# Designing a minibinder for an OmpA-like domain-containing protein

The target is an OmpA-like domain-containing protein from Burkholderiales.

Target sequence: MKMFRPLLLASLCGFTLGVSAQTPEAPPAAASAAEAVDLGKTVPTAESIAEGLFPDDKCKELEAAGFKCMGFKPAIKYSLPATSFKVGSAELPAVLKKQLDVFADVLKTKKNSDRKVRVIGHADASGTPAANQALSIKRAESVRDYLVAKGADPALLVIEGAGAKDLKNPANPKAGENRRVEIGRK

Starting binder: MSDEEIIELLKARLSSIVLQMSGGPASETFKYLSDVSKHKKKDAKSPRIKKFLEKLEKYFYEEYEKYKGKKITLSLEEMNKIKNKIFDKAEKEL

All structures and effects on binding described here are computed predictions, not measurements.

## Helix 1 and the end of helix 2

Problem 1. The starting binder is the first parent. How does it respond to Leu19Glu/Lys42Glu, in helices 1 and 2?

Solution. Predicted affinity falls, so the parent stays. Binder Leu19 lies against target Val37 and Tyr78, while binder Lys42 has no stable partner. The variant cannot be placed on the target with confidence. Trading nonpolar packing for a charge that prefers water is a plausible cost, but the two mutations are not tested separately.

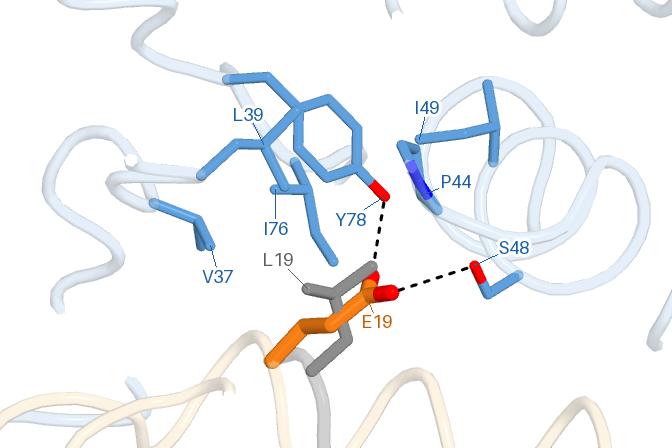
Leu19Glu near target Val37, Leu39, Ser48 and Tyr78, with the old side chain in gray, the new one in orange and target residues in blue. Each close-up shows one of several predicted models, with close polar atoms joined by dashes; a bond that most other predictions lack is treated as absent in the text.

Problem 2. What follows from Asp43Tyr/Glu77His, in binder helices 2 and 4?

Solution. The variant is predicted to bind more weakly and is dropped. Binder Asp43 rests on target Phe67 and hydrogen-bonds to the backbone of target Lys68, whereas binder Glu77 only grazes target Thr42. No reliable arrangement emerges afterward. The much larger tyrosine may be unable to reproduce that hydrogen bond, though the histidine could also contribute.

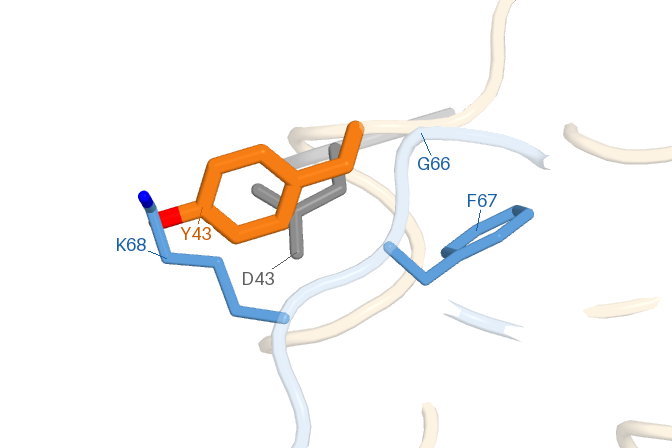
Asp43Tyr beside target Gly66, Phe67 and Lys68.

Problem 3. Glu8Lys reverses a charge on binder helix 1. What is the effect?

Solution. Predicted affinity rises, and this variant becomes the parent. Neither side chain touches the target consistently, so direct contacts do not explain the gain. One possibility is electrostatic attraction at a distance, since this helix faces the target's acidic Glu47, Glu51 and Glu61.

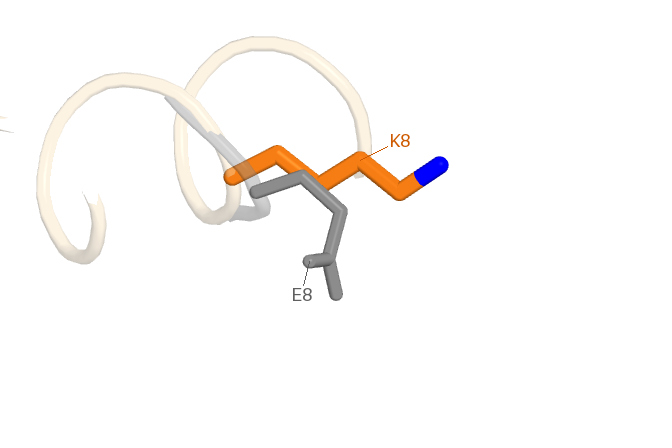
Glu8Lys on the binder, with no target residue near enough to draw.

Problem 4. What does Ala44Arg do in the loop after binder helix 2?

Solution. It is predicted to diminish binding greatly and is discarded. The methyl group of binder Ala44 sits against target Phe67, and with arginine the complex is no longer modelled with confidence. A site that suits a small nonpolar group probably has trouble accommodating a long, charged one.

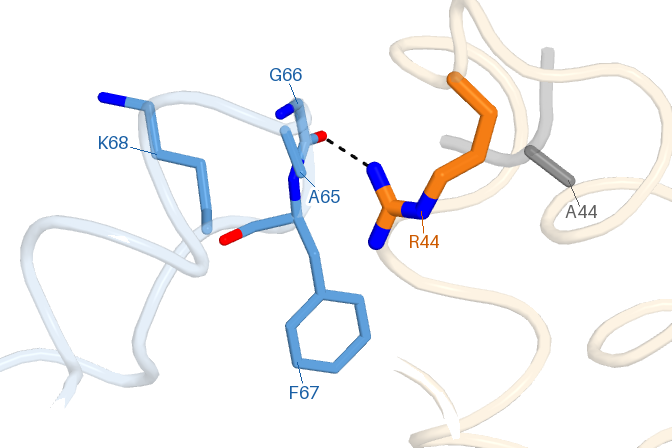
Ala44Arg with target Ala65, Gly66, Phe67 and Lys68.

## The middle of helix 1 and the neighboring helices

Problem 5. Arg13Gln/Asp43Ser replaces two charged binder residues, in helices 1 and 2, with neutral polar ones. How does it fare?

Solution. Predicted affinity falls sharply, and the parent stands. Binder Arg13 forms a salt bridge with target Glu51 and also lies against target Leu62 and Phe72. Binder Asp43 engages target Phe67 and the Lys68 backbone. The variant has no dependable placement. Glutamine cannot form a salt bridge and serine has less reach than aspartate, so either mutation, or both, could be responsible.

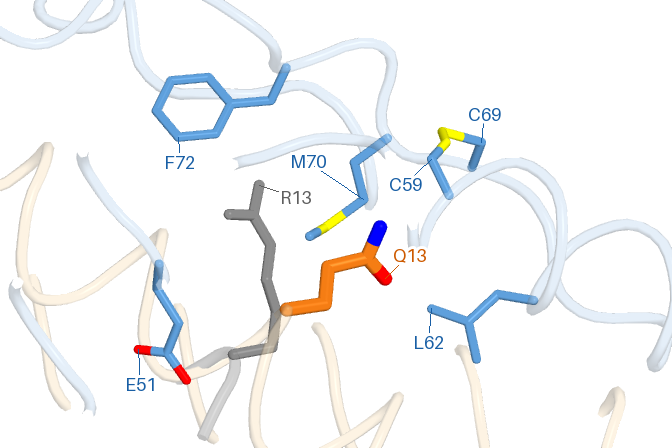
Arg13Gln among target Glu51, Leu62, Met70 and Phe72.

Problem 6. What happens when Glu57Ile/Tyr61Ile puts two isoleucines into binder helix 3?

Solution. The pair is predicted to diminish binding and is not kept. Neither original residue has a lasting contact with the target, yet the variant's position becomes uncertain. The contacts leave this unexplained. An indirect effect on how the binder's own helices fit together is possible.

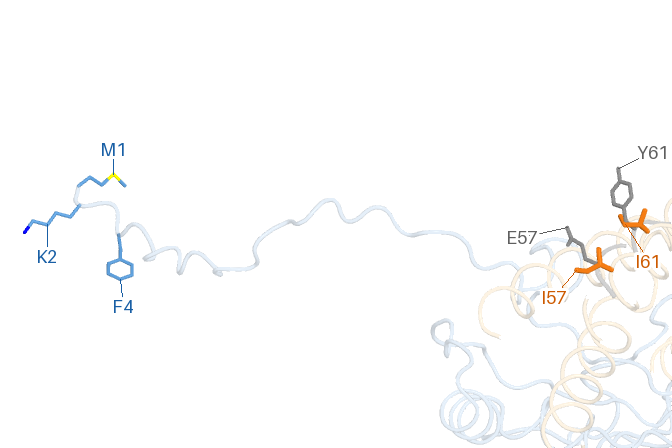
Glu57Ile/Tyr61Ile with target Met1, Lys2 and Phe4.

Problem 7. How does Ala12Gly/Gly24Ser, in binder helix 1 and the following loop, compare with the parent?

Solution. It is predicted to bind more tightly, and both mutations join Glu8Lys in the new parent. Binder Ala12 leans on target Glu47, whereas glycine only brushes target Glu47 and Ser48. Binder position 24 has no steady partner before or after.

Elsewhere, binder Ser16 gains target Phe72, binder Leu19 exchanges target Ser48 for Leu39, and binder Tyr32 loses target Ala26 and Pro28. Removing a methyl group may let helix 1 settle differently, or serine may restrain the loop. The trial cannot separate these possibilities.

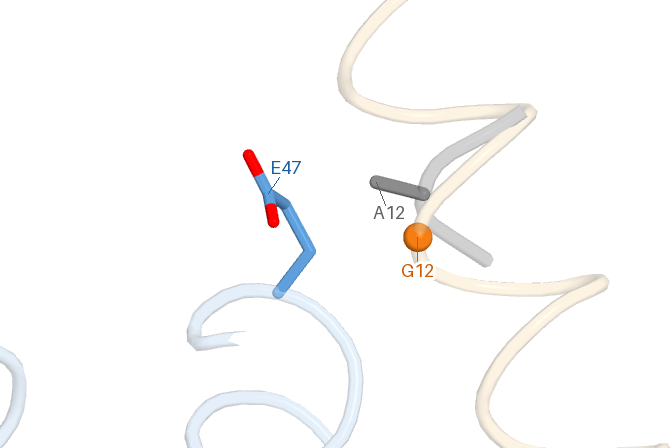
Ala12Gly next to target Glu47.

Problem 8. Lys31Ser/Leu53Tyr/Asn80Met alters binder helices 2, 3 and 4. What results?

Solution. The variant is predicted to bind far more weakly and is set aside. In the parent, Leu53 meets target Phe67, Asn80 skims target Thr42, and Lys31 has no regular contact. No trustworthy complex is found for the variant. A larger, more polar tyrosine beside Phe67 is a reasonable suspect, although it is only one of three mutations.

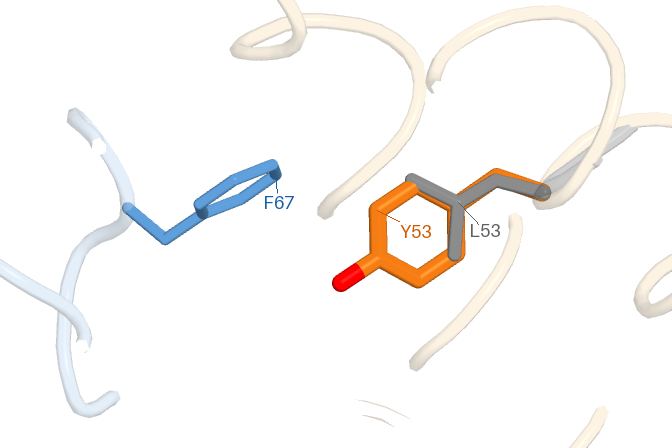
Leu53Tyr beside target Phe67, with the variant overlaid on the parent's pose.

Problem 9. What is the effect of Gly12Lys/Glu28Gln, in binder helices 1 and 2?

Solution. Predicted affinity falls steeply, leaving the parent in place. Binder Gly12 lightly touches target Glu47 and Ser48, and binder Glu28 has no stable contact. Lysine might seem a natural partner for Glu47, but the variant cannot be positioned reliably. Position 12 may have little room for a long side chain, though a contribution from Glu28Gln cannot be excluded.

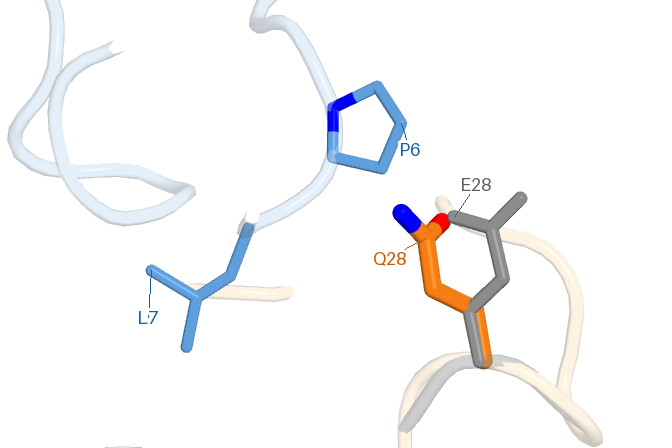
Glu28Gln with target Pro6 and Leu7, superimposed on the parent's pose.

## The two ends of helix 1

Problem 10. Ile6Met/Ile17Val keeps two positions on binder helix 1 hydrophobic while changing their shapes. How does the design respond?

Solution. It is predicted to bind much more weakly and is rejected. Binder Ile6 fits against target Ala65 and Phe67, and binder Ile17 against target Phe72. The variant's contacts are too uncertain to read. Methionine is more flexible and valine is shorter, which suggests that shape matters at one or both sites.

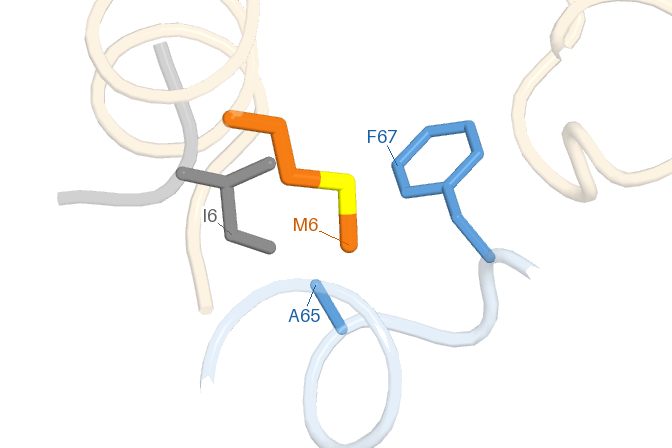
Ile6Met near target Ala65 and Phe67.

Problem 11. What comes of Leu19Val/Glu28Met, in binder helices 1 and 2?

Solution. This pair is predicted to diminish binding severely, so the parent is retained. Binder Leu19 reaches a hydrophobic cluster of target Val37, Leu39 and Tyr78, while binder Glu28 has no steady partner. The variant finds no convincing placement. Valine may be too short for the cluster and is less favorable in a helix, but its effect is not isolated.

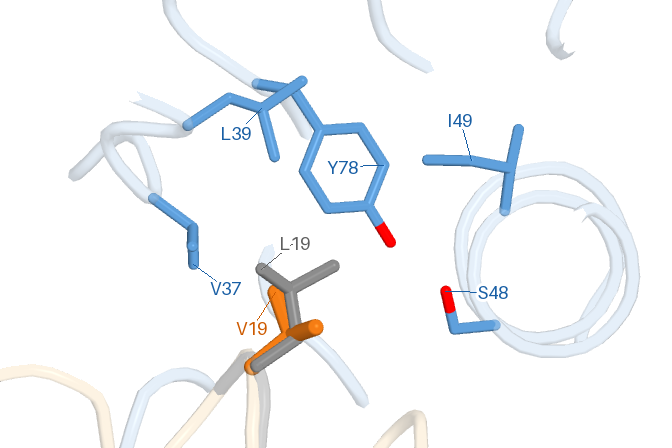
Leu19Val, overlaid on the parent's pose, with target Val37, Leu39 and Tyr78.

Problem 12. How does Met21Asp/His39Asn, at the end of binder helix 1 and in helix 2, affect the prediction?

Solution. Predicted affinity falls, and neither mutation is kept. Binder Met21 lies on target Pro28, a contact that aspartate gives up. Binder His39 rests against target Met70, which asparagine hardly reaches. Although binder Gln20 picks up target Ile76, binder Leu19 loses target Val37, Leu39 and Tyr78. The cost probably reflects lost nonpolar packing both at the mutated sites and beyond them.

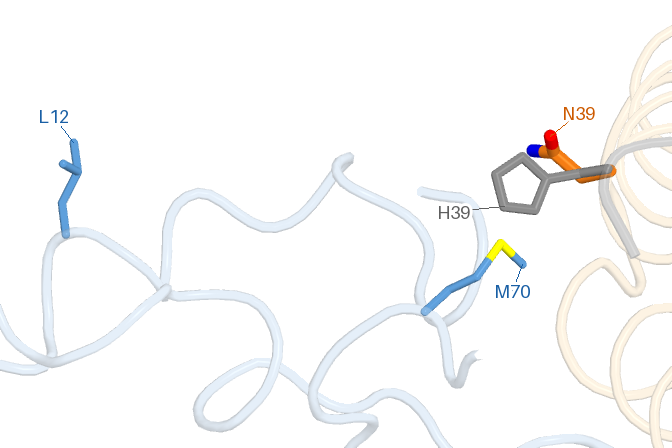
His39Asn with target Leu12 and Met70.

Problem 13. Leu19Ile/Glu77Lys combines an isomer swap in binder helix 1 with a charge reversal in helix 4. What happens?

Solution. The variant is predicted to bind far more weakly, so the parent remains. The binder shifts, and Ile19 meets target Glu51 instead of the hydrophobic cluster. Binder Lys77 lacks Glu77's faint contact with target Thr42. Binder Arg13 loses target Phe72 and its salt bridge to Glu51.

New contacts, from binder Leu10 and Arg13 to target Leu62 and from binder Gln20 to target Pro55, apparently do not compensate. Isoleucine's branch near the backbone may fit the cluster poorly, but either mutation could drive the shift.

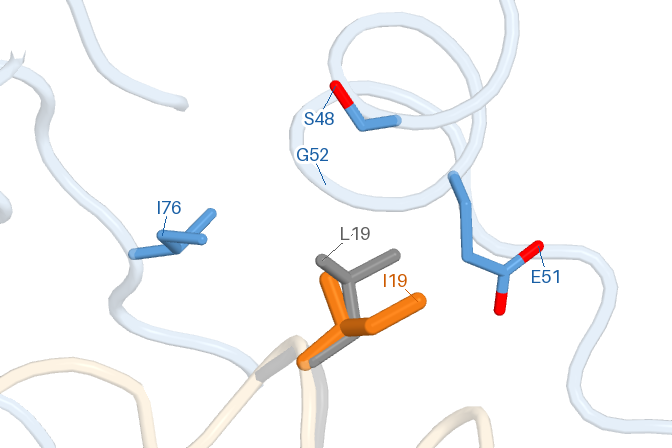
Leu19Ile with target Ser48, Glu51, Gly52 and Ile76, the parent overlaid on the variant's pose.

Problem 14. What does Leu19Gln, a neutral polar replacement in binder helix 1, do to the parent?

Solution. Predicted affinity falls a long way, and the variant is dropped. Binder Gln19 hydrogen-bonds to target Ser48 but gives up leucine's contacts with target Val37, Leu39 and Tyr78. Binder Tyr32 also gains target Pro28. These additions seem insufficient to repay the lost hydrophobic packing.

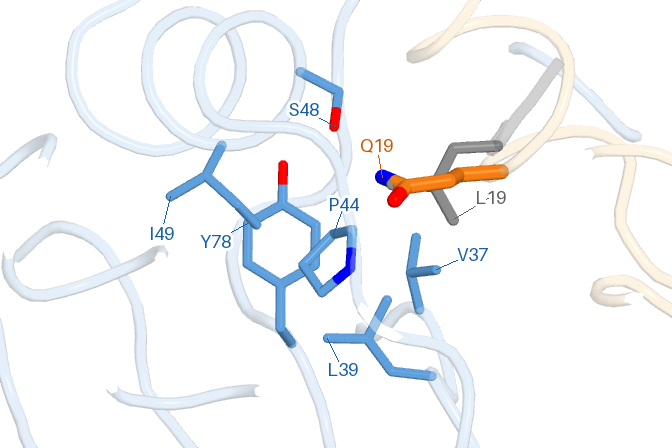
Leu19Gln among target Val37, Leu39, Ser48 and Tyr78.

Problem 15. How does Ile6Asn, early in binder helix 1, turn out?

Solution. It is predicted to diminish binding greatly and is not carried forward. Binder Ile6 contacts target Ala65 and Phe67, whereas the asparagine variant yields no well-defined complex. An amide is probably a poor match for these nonpolar side chains, which offer no hydrogen bonds to replace those it makes with water.

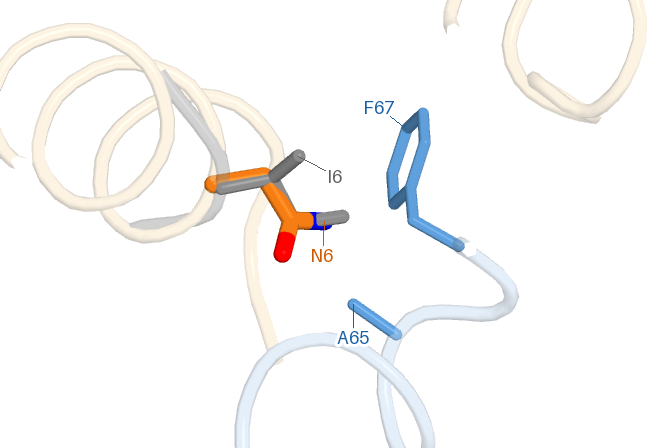
Ile6Asn beside target Ala65 and Phe67, shown on the parent's pose.

Problem 16. Leu10Tyr/Ser15His adds two rings to binder helix 1. What is the outcome?

Solution. Predicted affinity falls heavily, and the parent is unchanged. Binder Leu10 sits against target Phe67, while binder Ser15 just reaches target Thr45 and Ser48. Where the variant sits is unresolved. Both replacements are bulkier, so crowding at either site could keep the helix from seating.

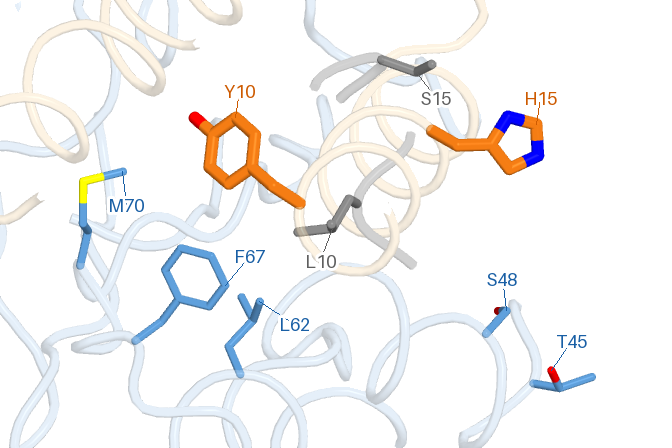
Leu10Tyr/Ser15His with target Thr45, Ser48, Leu62, Phe67 and Met70.

## The target's loop region from Gln22 to Leu39

Problem 17. What happens with Leu19Gln/Ser22Gln, in binder helix 1 and the loop just after it?

Solution. The pair is predicted to boost binding and gives the new parent. Binder Gln19 keeps target Val37, loses target Leu39 and Tyr78, and hydrogen-bonds to target Ser48. Binder Ser22 scarcely touches target Asp38, but the longer glutamine hydrogen-bonds to its backbone. Binder Tyr32 gains target Pro28, while binder Gln20 loses a hydrogen bond to the backbone of target Ala75.

Trial 14 tests Leu19Gln alone on the same parent, so adding Ser22Gln accounts for the reversal. Its hydrogen bond may hold the target loop where Gln19 can reach Val37. How Ser22Gln would fare with leucine still at position 19 is unknown.

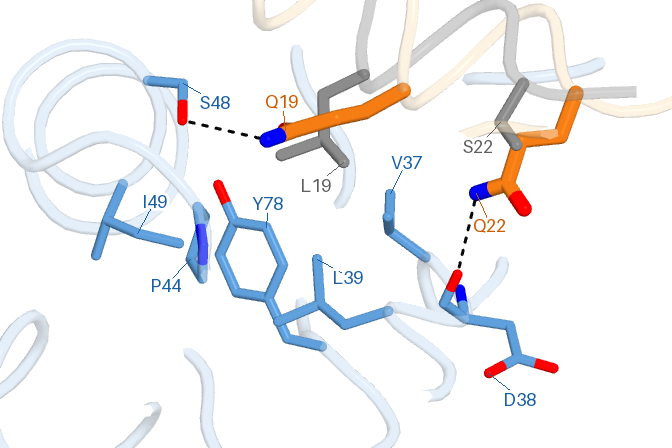
Leu19Gln/Ser22Gln near target Val37, Asp38, Leu39, Ser48 and Tyr78.

Problem 18. How does Tyr32Phe/His39Gln/Asn80Val, in binder helices 2 and 4, compare with the parent?

Solution. It is predicted to bind more tightly, and all three mutations are kept. Binder Tyr32 covers target Ala26, Pro27 and Pro28, and phenylalanine extends that coverage to Pro24 and Glu25. Binder His39 rests on target Pro24, whereas glutamine only brushes the target's Gln22 and Thr23. Binder position 80 has no steady contact in either form.

Elsewhere, binder Arg13, Met21 and Gln22 gain packing against target Glu25, Pro27 and Asp38 respectively, and binder Leu53 leaves target Phe67. Losing the hydroxyl may let the ring lie better along the proline-rich stretch, but no single mutation can take the credit.

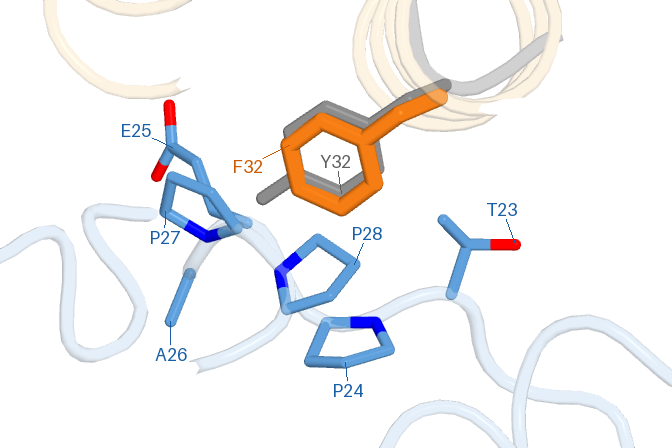
Tyr32Phe alongside the target stretch from Thr23 to Pro28.

## The whole interface

The best design overall comes from trial 18 and carries Glu8Lys/Ala12Gly/Leu19Gln/Ser22Gln/Gly24Ser/Tyr32Phe/His39Gln/Asn80Val. It is predicted to bind far more tightly than the starting binder, and its interface is modelled with confidence.

Final binder: MSDEEIIKLLKGRLSSIVQQMQGSPASETFKFLSDVSKQKKKDAKSPRIKKFLEKLEKYFYEEYEKYKGKKITLSLEEMVKIKNKIFDKAEKEL

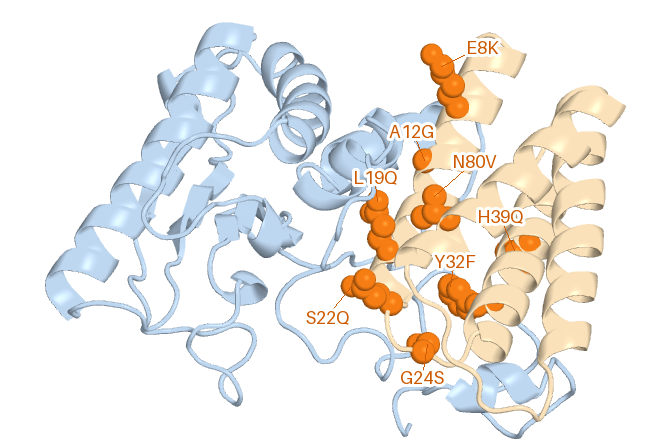
The final complex, with the target in pale blue, the binder in pale orange and side chains that differ from the start as orange spheres.

The predictions favor closely fitting nonpolar side chains around target Phe67, supplied by binder Ile6, Leu10 and Ala44. Beside them, binder Lys40 and Asp43 hydrogen-bond to the backbone of target Lys68. Binder Ser16 and Ile17 meet target Phe72, and binder Leu76 meets target Leu39 and Thr42. The target's proline-rich stretch appears to suit the aromatic ring of binder Phe32 and the flexible nonpolar chain of Met21.

Near the target's glutamates, the predictions favor positive charge. In the final model, binder Arg13 forms salt bridges with target Glu25 and Glu51, binder Lys40 pairs with target Glu25, and binder Lys8 lies against target Glu47. Near target Val37 and Asp38, binder position 19 works as leucine, or as glutamine when accompanied by Gln22, with the glutamine pair predicted to bind more tightly.

The clearest things to avoid, according to the predictions, are asparagine at binder position 6, arginine at 44 and Leu19Gln on its own. Trials with combined mutations also argue, less directly, against bulkier residues at 10, 12, 15 and 53, against glutamate, valine or isoleucine at 19, and against giving up Arg13, Ile17, Met21 or Asp43.